A strand phenylalanine, met by side chains from two different binder helices, marked the site studied here on a type II toxin-antitoxin system PemK/MazF family toxin from a Spirochaetaceae bacterium. All structures and binding effects described below came from computation, not from experiment.

Target sequence: MSYEPGEIVEVPFPFVERPIQKVRPALVLSSPAFTQDSGVVVLAMITSARRSSWTSDVNIADWGEAGLRAPSVIRWKVFSIDVDLILNRRGALSPADQKQTSAGFCRCFAAYTAG

Starting minibinder, 75 residues: SRKEAVRAFMRKALDQLVDIYEESRTLSEMMRKMNALIDRLIAEAKAEGFSDAEVEEMRQFMYSQRAGFRRIMQQ

This is the structural model for those sequences.
């Protein structure tokens, strides 16, 4: 199964299949082409808006439409996993949230090395 | 059952370990917080009357999960 940037997937923490595991949503950042080549998917953390303490966190306004159960933020705590560890696809960011996420990504990664 | 009680404790422990991972900014911060949590949870398990064997099973589980989170943070 291929995963598109902006999709929200479920992943097992700490990234192993176990009888007892914690399943958390994560945002797909990588392209299907990258994953096909590497076997790896690159993800950003999604966590509760109640725990939003990073100035770079991006609010997910349409969290229900995205398949999330509660107000959530994207945190630029980026990680990669074997694509086979993804448990299922949960949803996708709304177009409005995709725009905000793209802006937040550029502020953190693509734009600057400013100190 | 006692097996169900041990599993419930382990799920509670994992929930809290995940929260620490999600909030922590550095490996050092995460390890410090996880070590403190594990110590506290072991004391709770003993106070709740879990046997030495059950507590050891819980300890091994939490150490394994901590090792997994350490690997993630070091990516």
């Amino acid at each position: 199964m291929s995963y598109e940037p902006g999709e929200i997937v479920e992943v097992p923490f700490p990234f192993v299949e176990r009888p007892i595991q914690k399943v958390r949503p994560a945002l797909v950042l990588s392209s299907p082409a990258f994953t096909q080549d590497s076997g790896v998917v690159v993800l950003a953390m999604i966590t509760s808006a109640r725990r939003s303490s990073w100035t770079s966190d991006v609010n997910i306004a349409d969290w229900g439409e995205a398949g999330l159960r509660a107000p959530s933020v994207i945190r630029w705590k980026v990680f990669s996993i074997d694509v086979d560890l993804i448990l299922n696809r949960r949803g996708a960011l709304s177009p409005a949230d995709q725009k905000q996420t793209s802006a937040g990504f550029c502020r953190c990664f693509a734009a600057y090395t400013a100190g | 059952s006692r097996k169900e009680a041990v599993r419930a404790f382990m799920r509670k422990a994992l929930d809290q370990l995940v929260d620490i991972y999600e909030e922590s900014r550095t490996l050092s911060e995460m390890m410090r917080k996880m070590n403190a949590l594990i110590d506290r949870l072991i004391a709770e398990a003993k106070a709740e009357g879990f046997s030495d064997a059950e507590v050891e099973e819980m300890r091994q589980f939490m150490y394994s999960q901590r090792a997994g989170f350490r690997r993630i943070m070091q990516q």

That phenylalanine was target F13. Binder helix 1 ran along target I20, K22, R24 and M45, the loop after it reached target W54 and K77, and helix 3 covered target F13, P14 and F15. Each trial applied substitutions to the best design so far, called the incumbent, and was compared with it.

## Trial 1: I72Q

Binder I72, which rested against target F13, P14 and F15 from helix 3, became glutamine. The predicted effect was negative. The variant could not be placed reliably, probably because a polar amide suited this nonpolar patch less well than isoleucine.

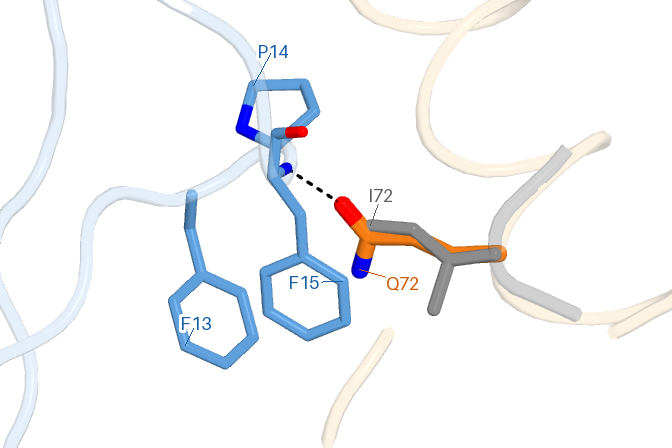
I72Q beside target F13, P14 and F15, with the old side chain gray, the new one orange and target residues blue. Only one of the repeated predictions is pictured each time, with dashes for its possible hydrogen bonds; the text goes by what most predictions agree on, which may be fewer bonds.

## Trial 2: Y21K

Lysine replaced binder Y21, a helix 1 residue that contacted target F13, M45 and K77 and made a backbone hydrogen bond to K77. This had a strongly negative predicted effect, and no dependable binding arrangement emerged. Losing the ring and placing a positive charge near target K77 may both have contributed.

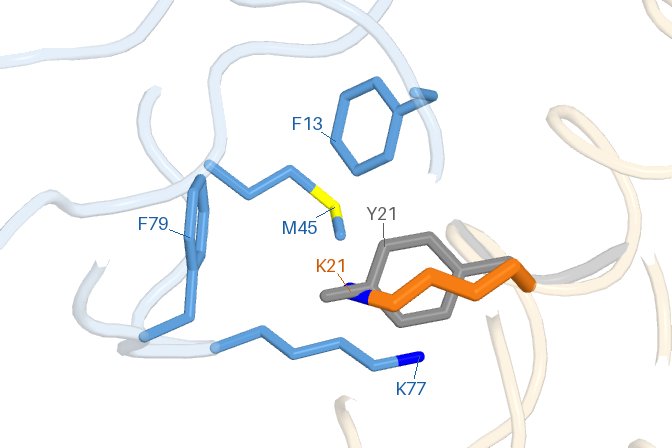
Y21K laid onto the earlier design's pose, with target F13, M45, K77 and F79.

## Trial 3: R7E, Y21F, G68A

Binder Y21 lost its hydroxyl, while R7, against target I20, became glutamate and G68, grazing target P14, became alanine. Together their predicted effect was negative. Binder E7 and F21 preserved the earlier contacts and A68 settled against target P14, so the contacts did not explain the decline.

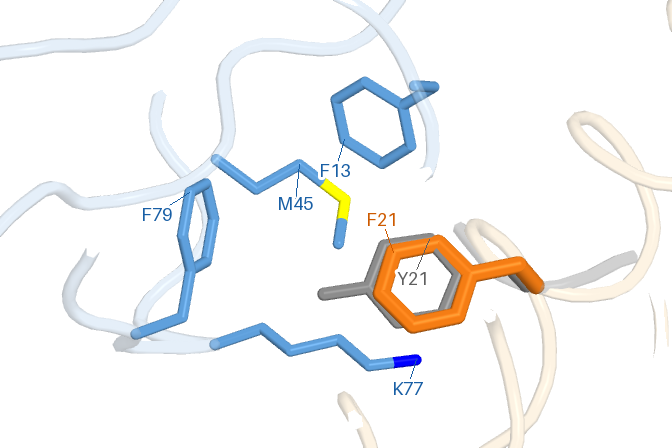
Y21F with target F13, M45, K77 and F79.

## Trial 4: E22Y

Tyrosine replaced binder E22 in helix 1. The glutamate had formed salt bridges with target R24 and R51, touched M45, hydrogen-bonded to T47 and made a backbone hydrogen bond to R75. The predicted effect was strongly negative, leaving the complex uncertain. A bulky neutral ring presumably could not stand in for a carboxylate between arginines.

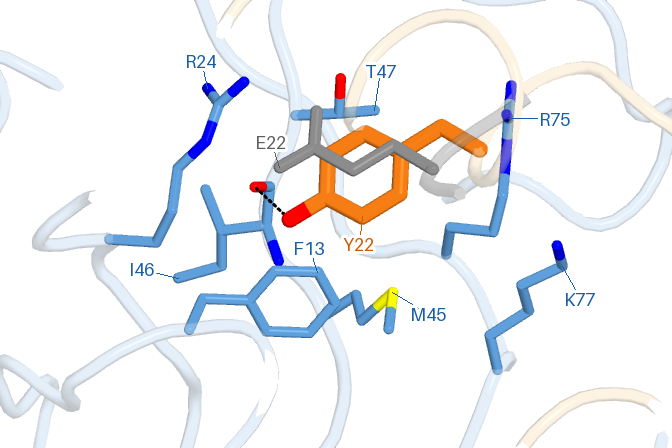
E22Y among target R24, M45, T47 and R75.

## Trial 5: S24M, Q65W

Two binder side chains grew: loop residue S24, which made a backbone hydrogen bond to target K77, and Q65 in helix 3, which brushed target F13, P14 and R18. A large negative effect was predicted, with no trustworthy placement. Crowding was plausible at either position.

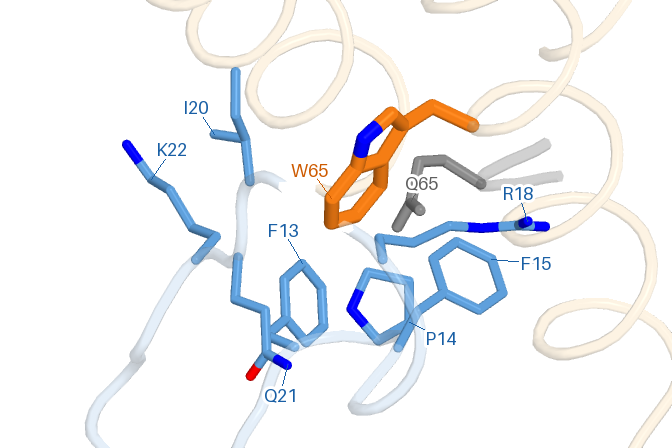
Q65W near target F13, P14, R18 and I20.

## Trial 6: R25E

This substitution reversed the charge of binder R25, a loop residue lying against target W54. Its predicted effect was strongly negative, and the new contacts could not be established. Arginine can stack favorably on tryptophan through a cation–π interaction, which glutamate cannot offer, and that difference may explain the result.

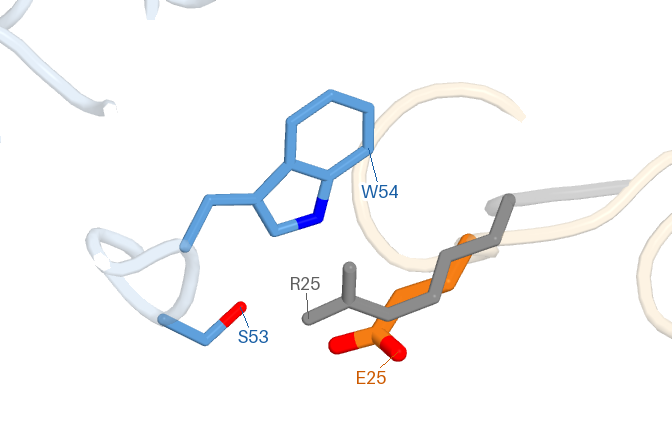
R25E beside target S53 and W54.

## Trial 7: M10Q, Y63E, Q65S

Of the binder residues substituted here, M10 had leaned on target I20, Y63 had no stable target partner, and Q65 had skimmed target F13, P14 and R18. The predicted effect was positive, and the variant became the incumbent.

Binder Q10 still met target I20, while E63 made no lasting contact. Target R18 now hydrogen-bonded to binder S65 instead of S64 and gained contact with binder F61, although binder D15 lost its close packing with target K22. The smaller serine may have let R18 settle against helix 3, but its contribution was not isolated.

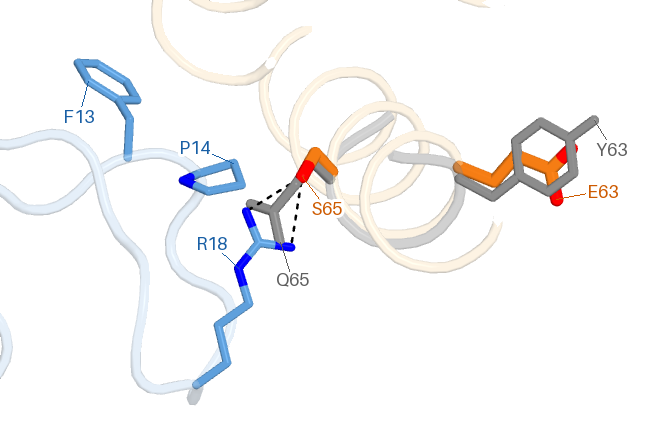
Q65S and Y63E, with target F13, P14 and R18.

## Trial 8: R7F, L14Y, F69V

Aromatic rings replaced binder R7, beside target I20, and L14, which lay along target I20, Q21 and K22. Binder F69, covering target F13 and P14, shrank to valine. The combination's predicted effect was strongly negative. No reliable complex was obtained, perhaps reflecting excess bulk on helix 1, lost coverage from helix 3, or both.

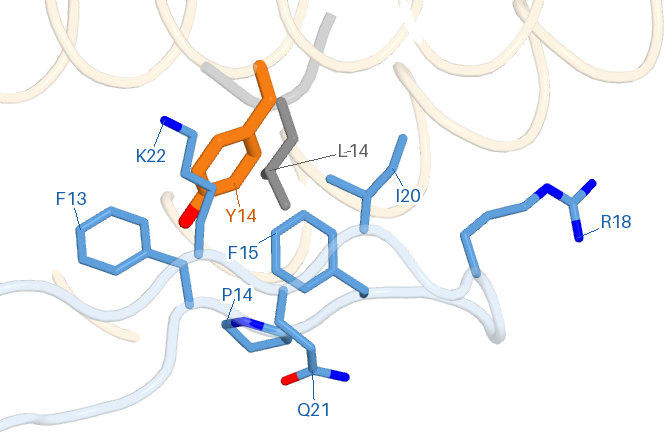
L14Y near target F13, I20, Q21 and K22.

## Trial 9: R7Q, D39A

Glutamine replaced binder R7, next to target I20, and alanine replaced D39, a helix 2 residue without persistent target contact. A positive effect was predicted, and both substitutions were carried forward. Binder Q7 kept the I20 contact and A39 gained none, so the interface offered no evident explanation.

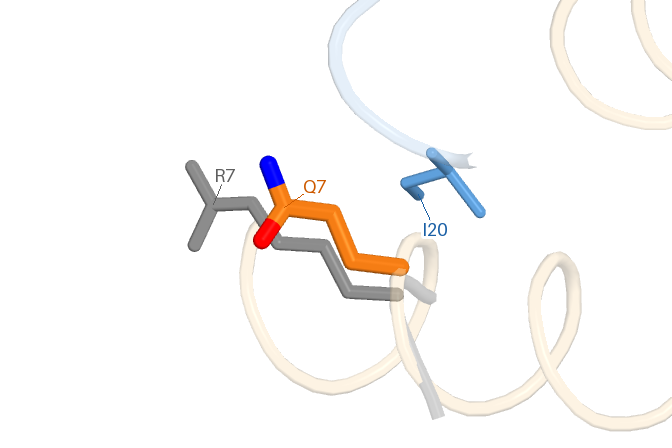
R7Q beside target I20.

## Trial 10: S24I, M73S

Both substituted binder residues had engaged target K77, S24 through a backbone hydrogen bond and M73 through packing. Here the predicted effect was strongly negative. Binder I24 retained the bond, whereas S73 lost steady contact with the target. Either that loss or a branched side chain in the loop could have been responsible.

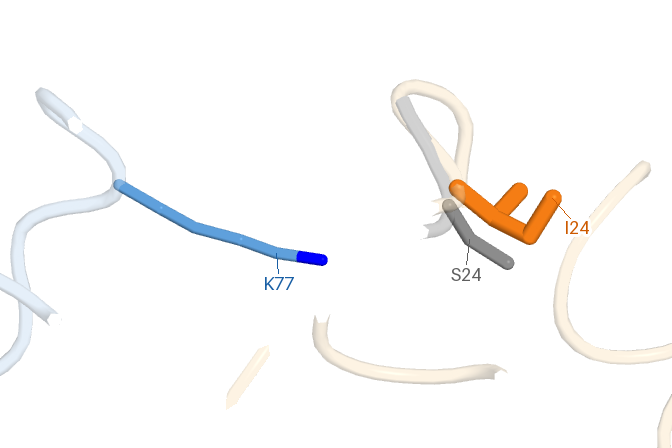
S24I beside target K77.

## Trial 11: V18P, D19N

Proline replaced binder V18, which sat against target K22 and R24, and asparagine replaced D19, which formed a salt bridge with target R51. The pair had a large negative predicted effect.

Binder P18 met target F13 and K22, but N19 only grazed R24 and R51. Binder L14 lost target K22 and binder Y21 lost F13, while binder F69 gained F15 and the hydrogen bond to target R18 returned to binder S64. Proline probably disturbed helix 1, and the missing salt bridge may have added to the cost.

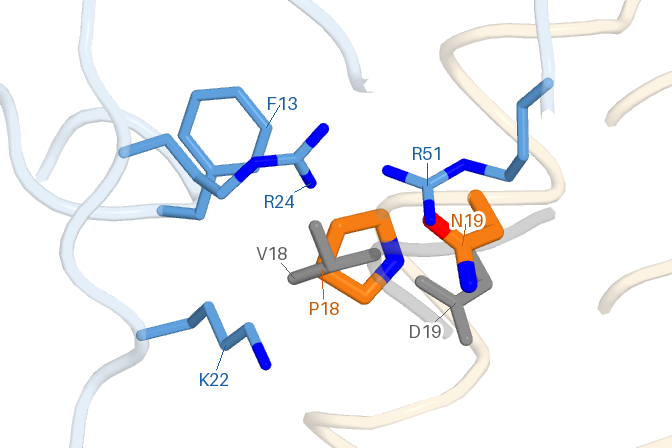
V18P and D19N with target F13, K22, R24 and R51.

## Trial 12: L14Q, R25H

Binder L14, along target I20, Q21 and K22, became glutamine. Histidine replaced binder R25, which in this incumbent touched target W54 and hydrogen-bonded to the S53 backbone. The predicted effect was strongly negative, and the binder's position was unresolved. Reduced hydrophobicity at position 14 and reduced reach and charge at 25 were both plausible causes.

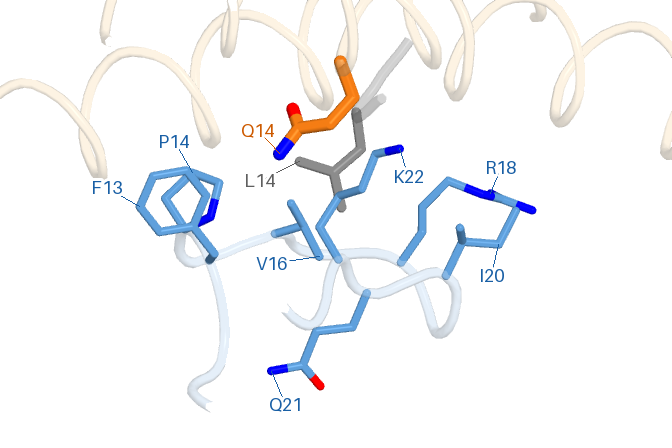
L14Q near target F13, I20, Q21 and K22.

## Trial 13: D15E, E22D

Binder D15, in contact and salt-bridged with target K22, was lengthened, while E22, bridging target R24 and R51, was shortened. Although charge was conserved, the predicted effect was negative.

Binder E15 kept its contacts, and D22 kept all but the bridge to target R51, which binder E23 took up. Binder V18 lost target R24, and binder I72 gained P14. The shorter acid may have fitted less well, though it was not tested alone.

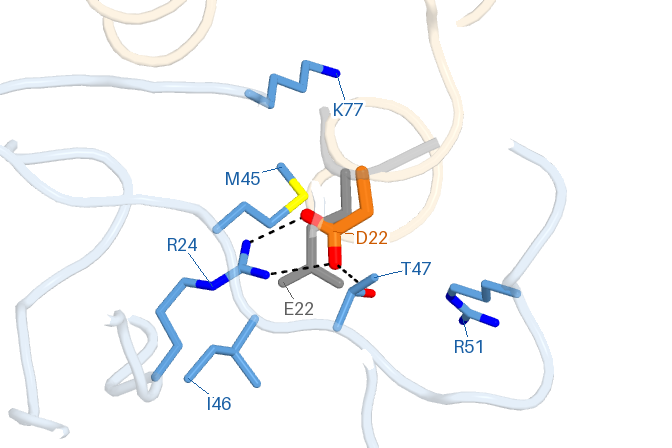
E22D among target R24, M45, T47 and R51.

## Trial 14: Q10L, Y21F

Leucine replaced binder Q10, beside target I20, and phenylalanine replaced Y21, against target F13, M45 and K77. The predicted effect proved negative, even though these contacts survived and binder F21 and F69 both gained target F15. Together with trial 3, this hinted that the tyrosine hydroxyl mattered, but neither trial isolated it.

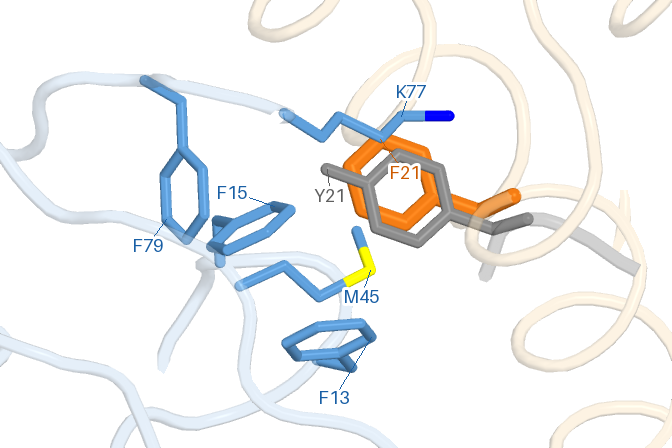
Y21F with target F13, F15, M45, K77 and F79.

## Trial 15: L14V, S65Q, F69Y

These substitutions altered binder L14, along target I20, Q21 and K22; S65, hydrogen-bonded to target R18; and F69, over target F13 and P14. A strongly negative effect was predicted.

Binder V14 reached only target K22, Q65 merely brushed target P14 and I20, and Y69 kept its partners. Binder F61 lost target R18, and I72 exchanged target F79 for P14. A looser hold on the target loop bearing R18 and I20 was the likely cause.

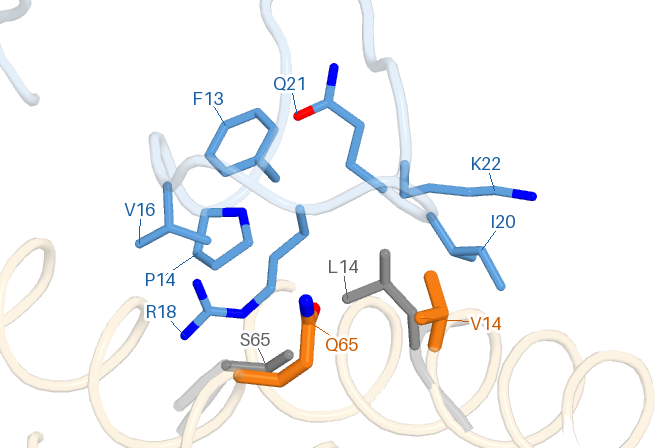
L14V and S65Q with target P14, R18, I20, Q21 and K22.

## Trial 16: F61Q, Q75L

Binder F61, against target R18 and I20, became glutamine. Leucine replaced the binder's terminal Q75, which touched target F79 and S80 and hydrogen-bonded to the S80 backbone. Their joint predicted effect was strongly negative, and no credible arrangement was found. Helix 3 may have lost an aromatic support, a polar anchor at its end, or both.

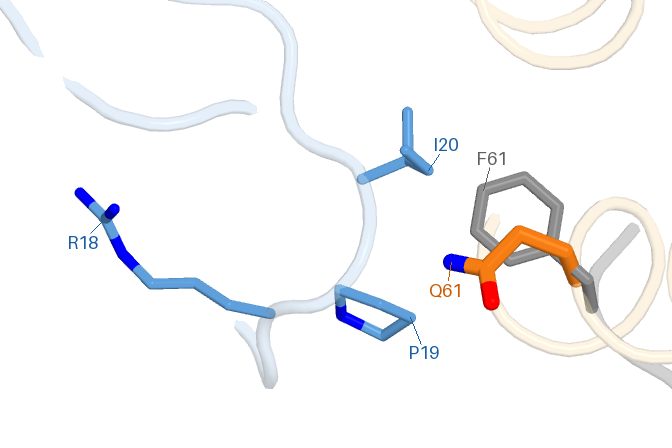
F61Q beside target R18, P19 and I20.

## Trial 17: V18Y

Tyrosine replaced binder V18, the helix 1 neighbor of target K22 and R24. The predicted effect was strongly positive, making this variant the incumbent.

Binder Y18 kept both partners and also reached target F13. Binder E22 gained packing with target T47, I72 gained target P14, and F61 made a backbone hydrogen bond to target R18. The larger ring probably filled space that valine had left open, outweighing the loss of binder E22's salt bridge to target R24 and binder M73's contact with target K77.

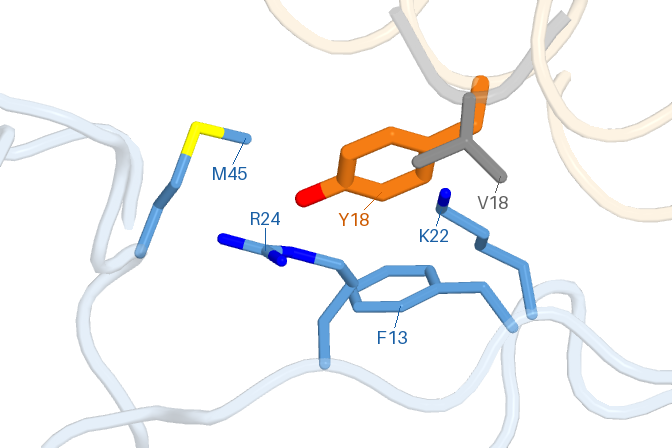
V18Y among target F13, K22, R24 and M45.

## Trial 18: Y21I, R25S, F69H

The substitutions fell on binder Y21, against target F13, M45 and K77; R25, against target W54; and F69, against target F13 and P14. The predicted effect was large and negative. The variant had no well-defined placement, plausibly because several broad contact surfaces shrank or became more polar at once.

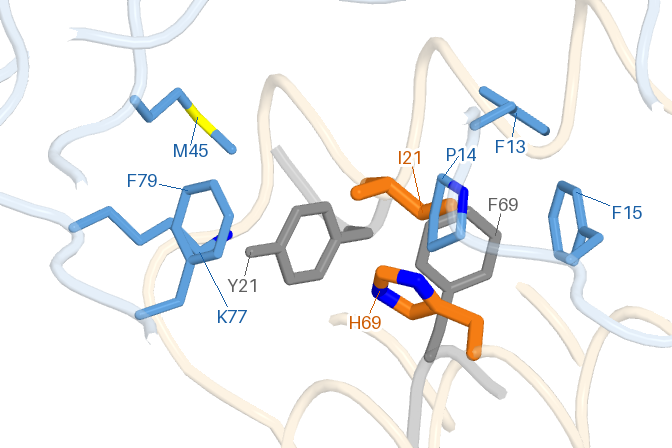
Y21I and F69H with target F13, P14, M45 and K77.

## The resulting design

The best design came from trial 17 and carried R7Q, M10Q, V18Y, D39A, Y63E and Q65S. Relative to the start, their predicted effect was strongly positive, and the interface was modelled with confidence.

Final sequence: SRKEAVQAFQRKALDQLYDIYEESRTLSEMMRKMNALIARLIAEAKAEGFSDAEVEEMRQFMESSRAGFRRIMQQ

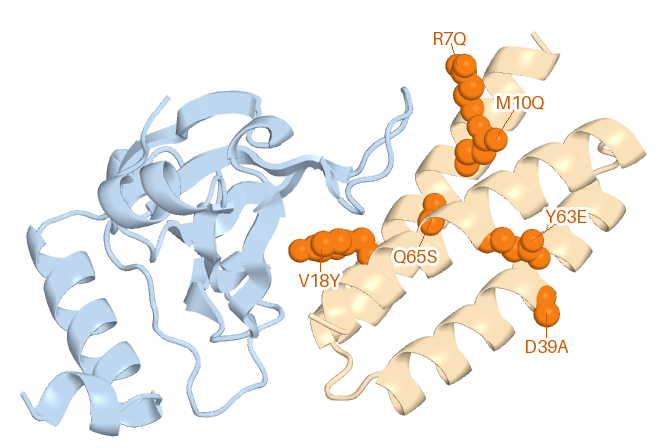
The final complex, with the target pale blue, the binder pale orange and side chains differing from the start as orange spheres.

The predictions favored surrounding target F13 with aromatic and nonpolar binder side chains: Y18, Y21, F69 and I72. Single substitutions supported tyrosine at 18 and 21 and isoleucine at 72. They also supported binder E22, facing target T47 and R51, and binder R25, against target W54.

Less direct evidence, from combined substitutions, favored binder L14, F61 and a small polar S65 along the target stretch from R18 to K22. It likewise favored an acidic D19 near target R51, a small S24 near target K77 and a hydrogen-bonding Q75 near target S80.

The predictions disfavored lysine at binder position 21, tyrosine at 22, glutamate at 25 and glutamine at 72. Proline within helix 1, a shorter acid at 22 and removal of the Y21 hydroxyl also appeared worth avoiding, although each was tried only alongside other substitutions.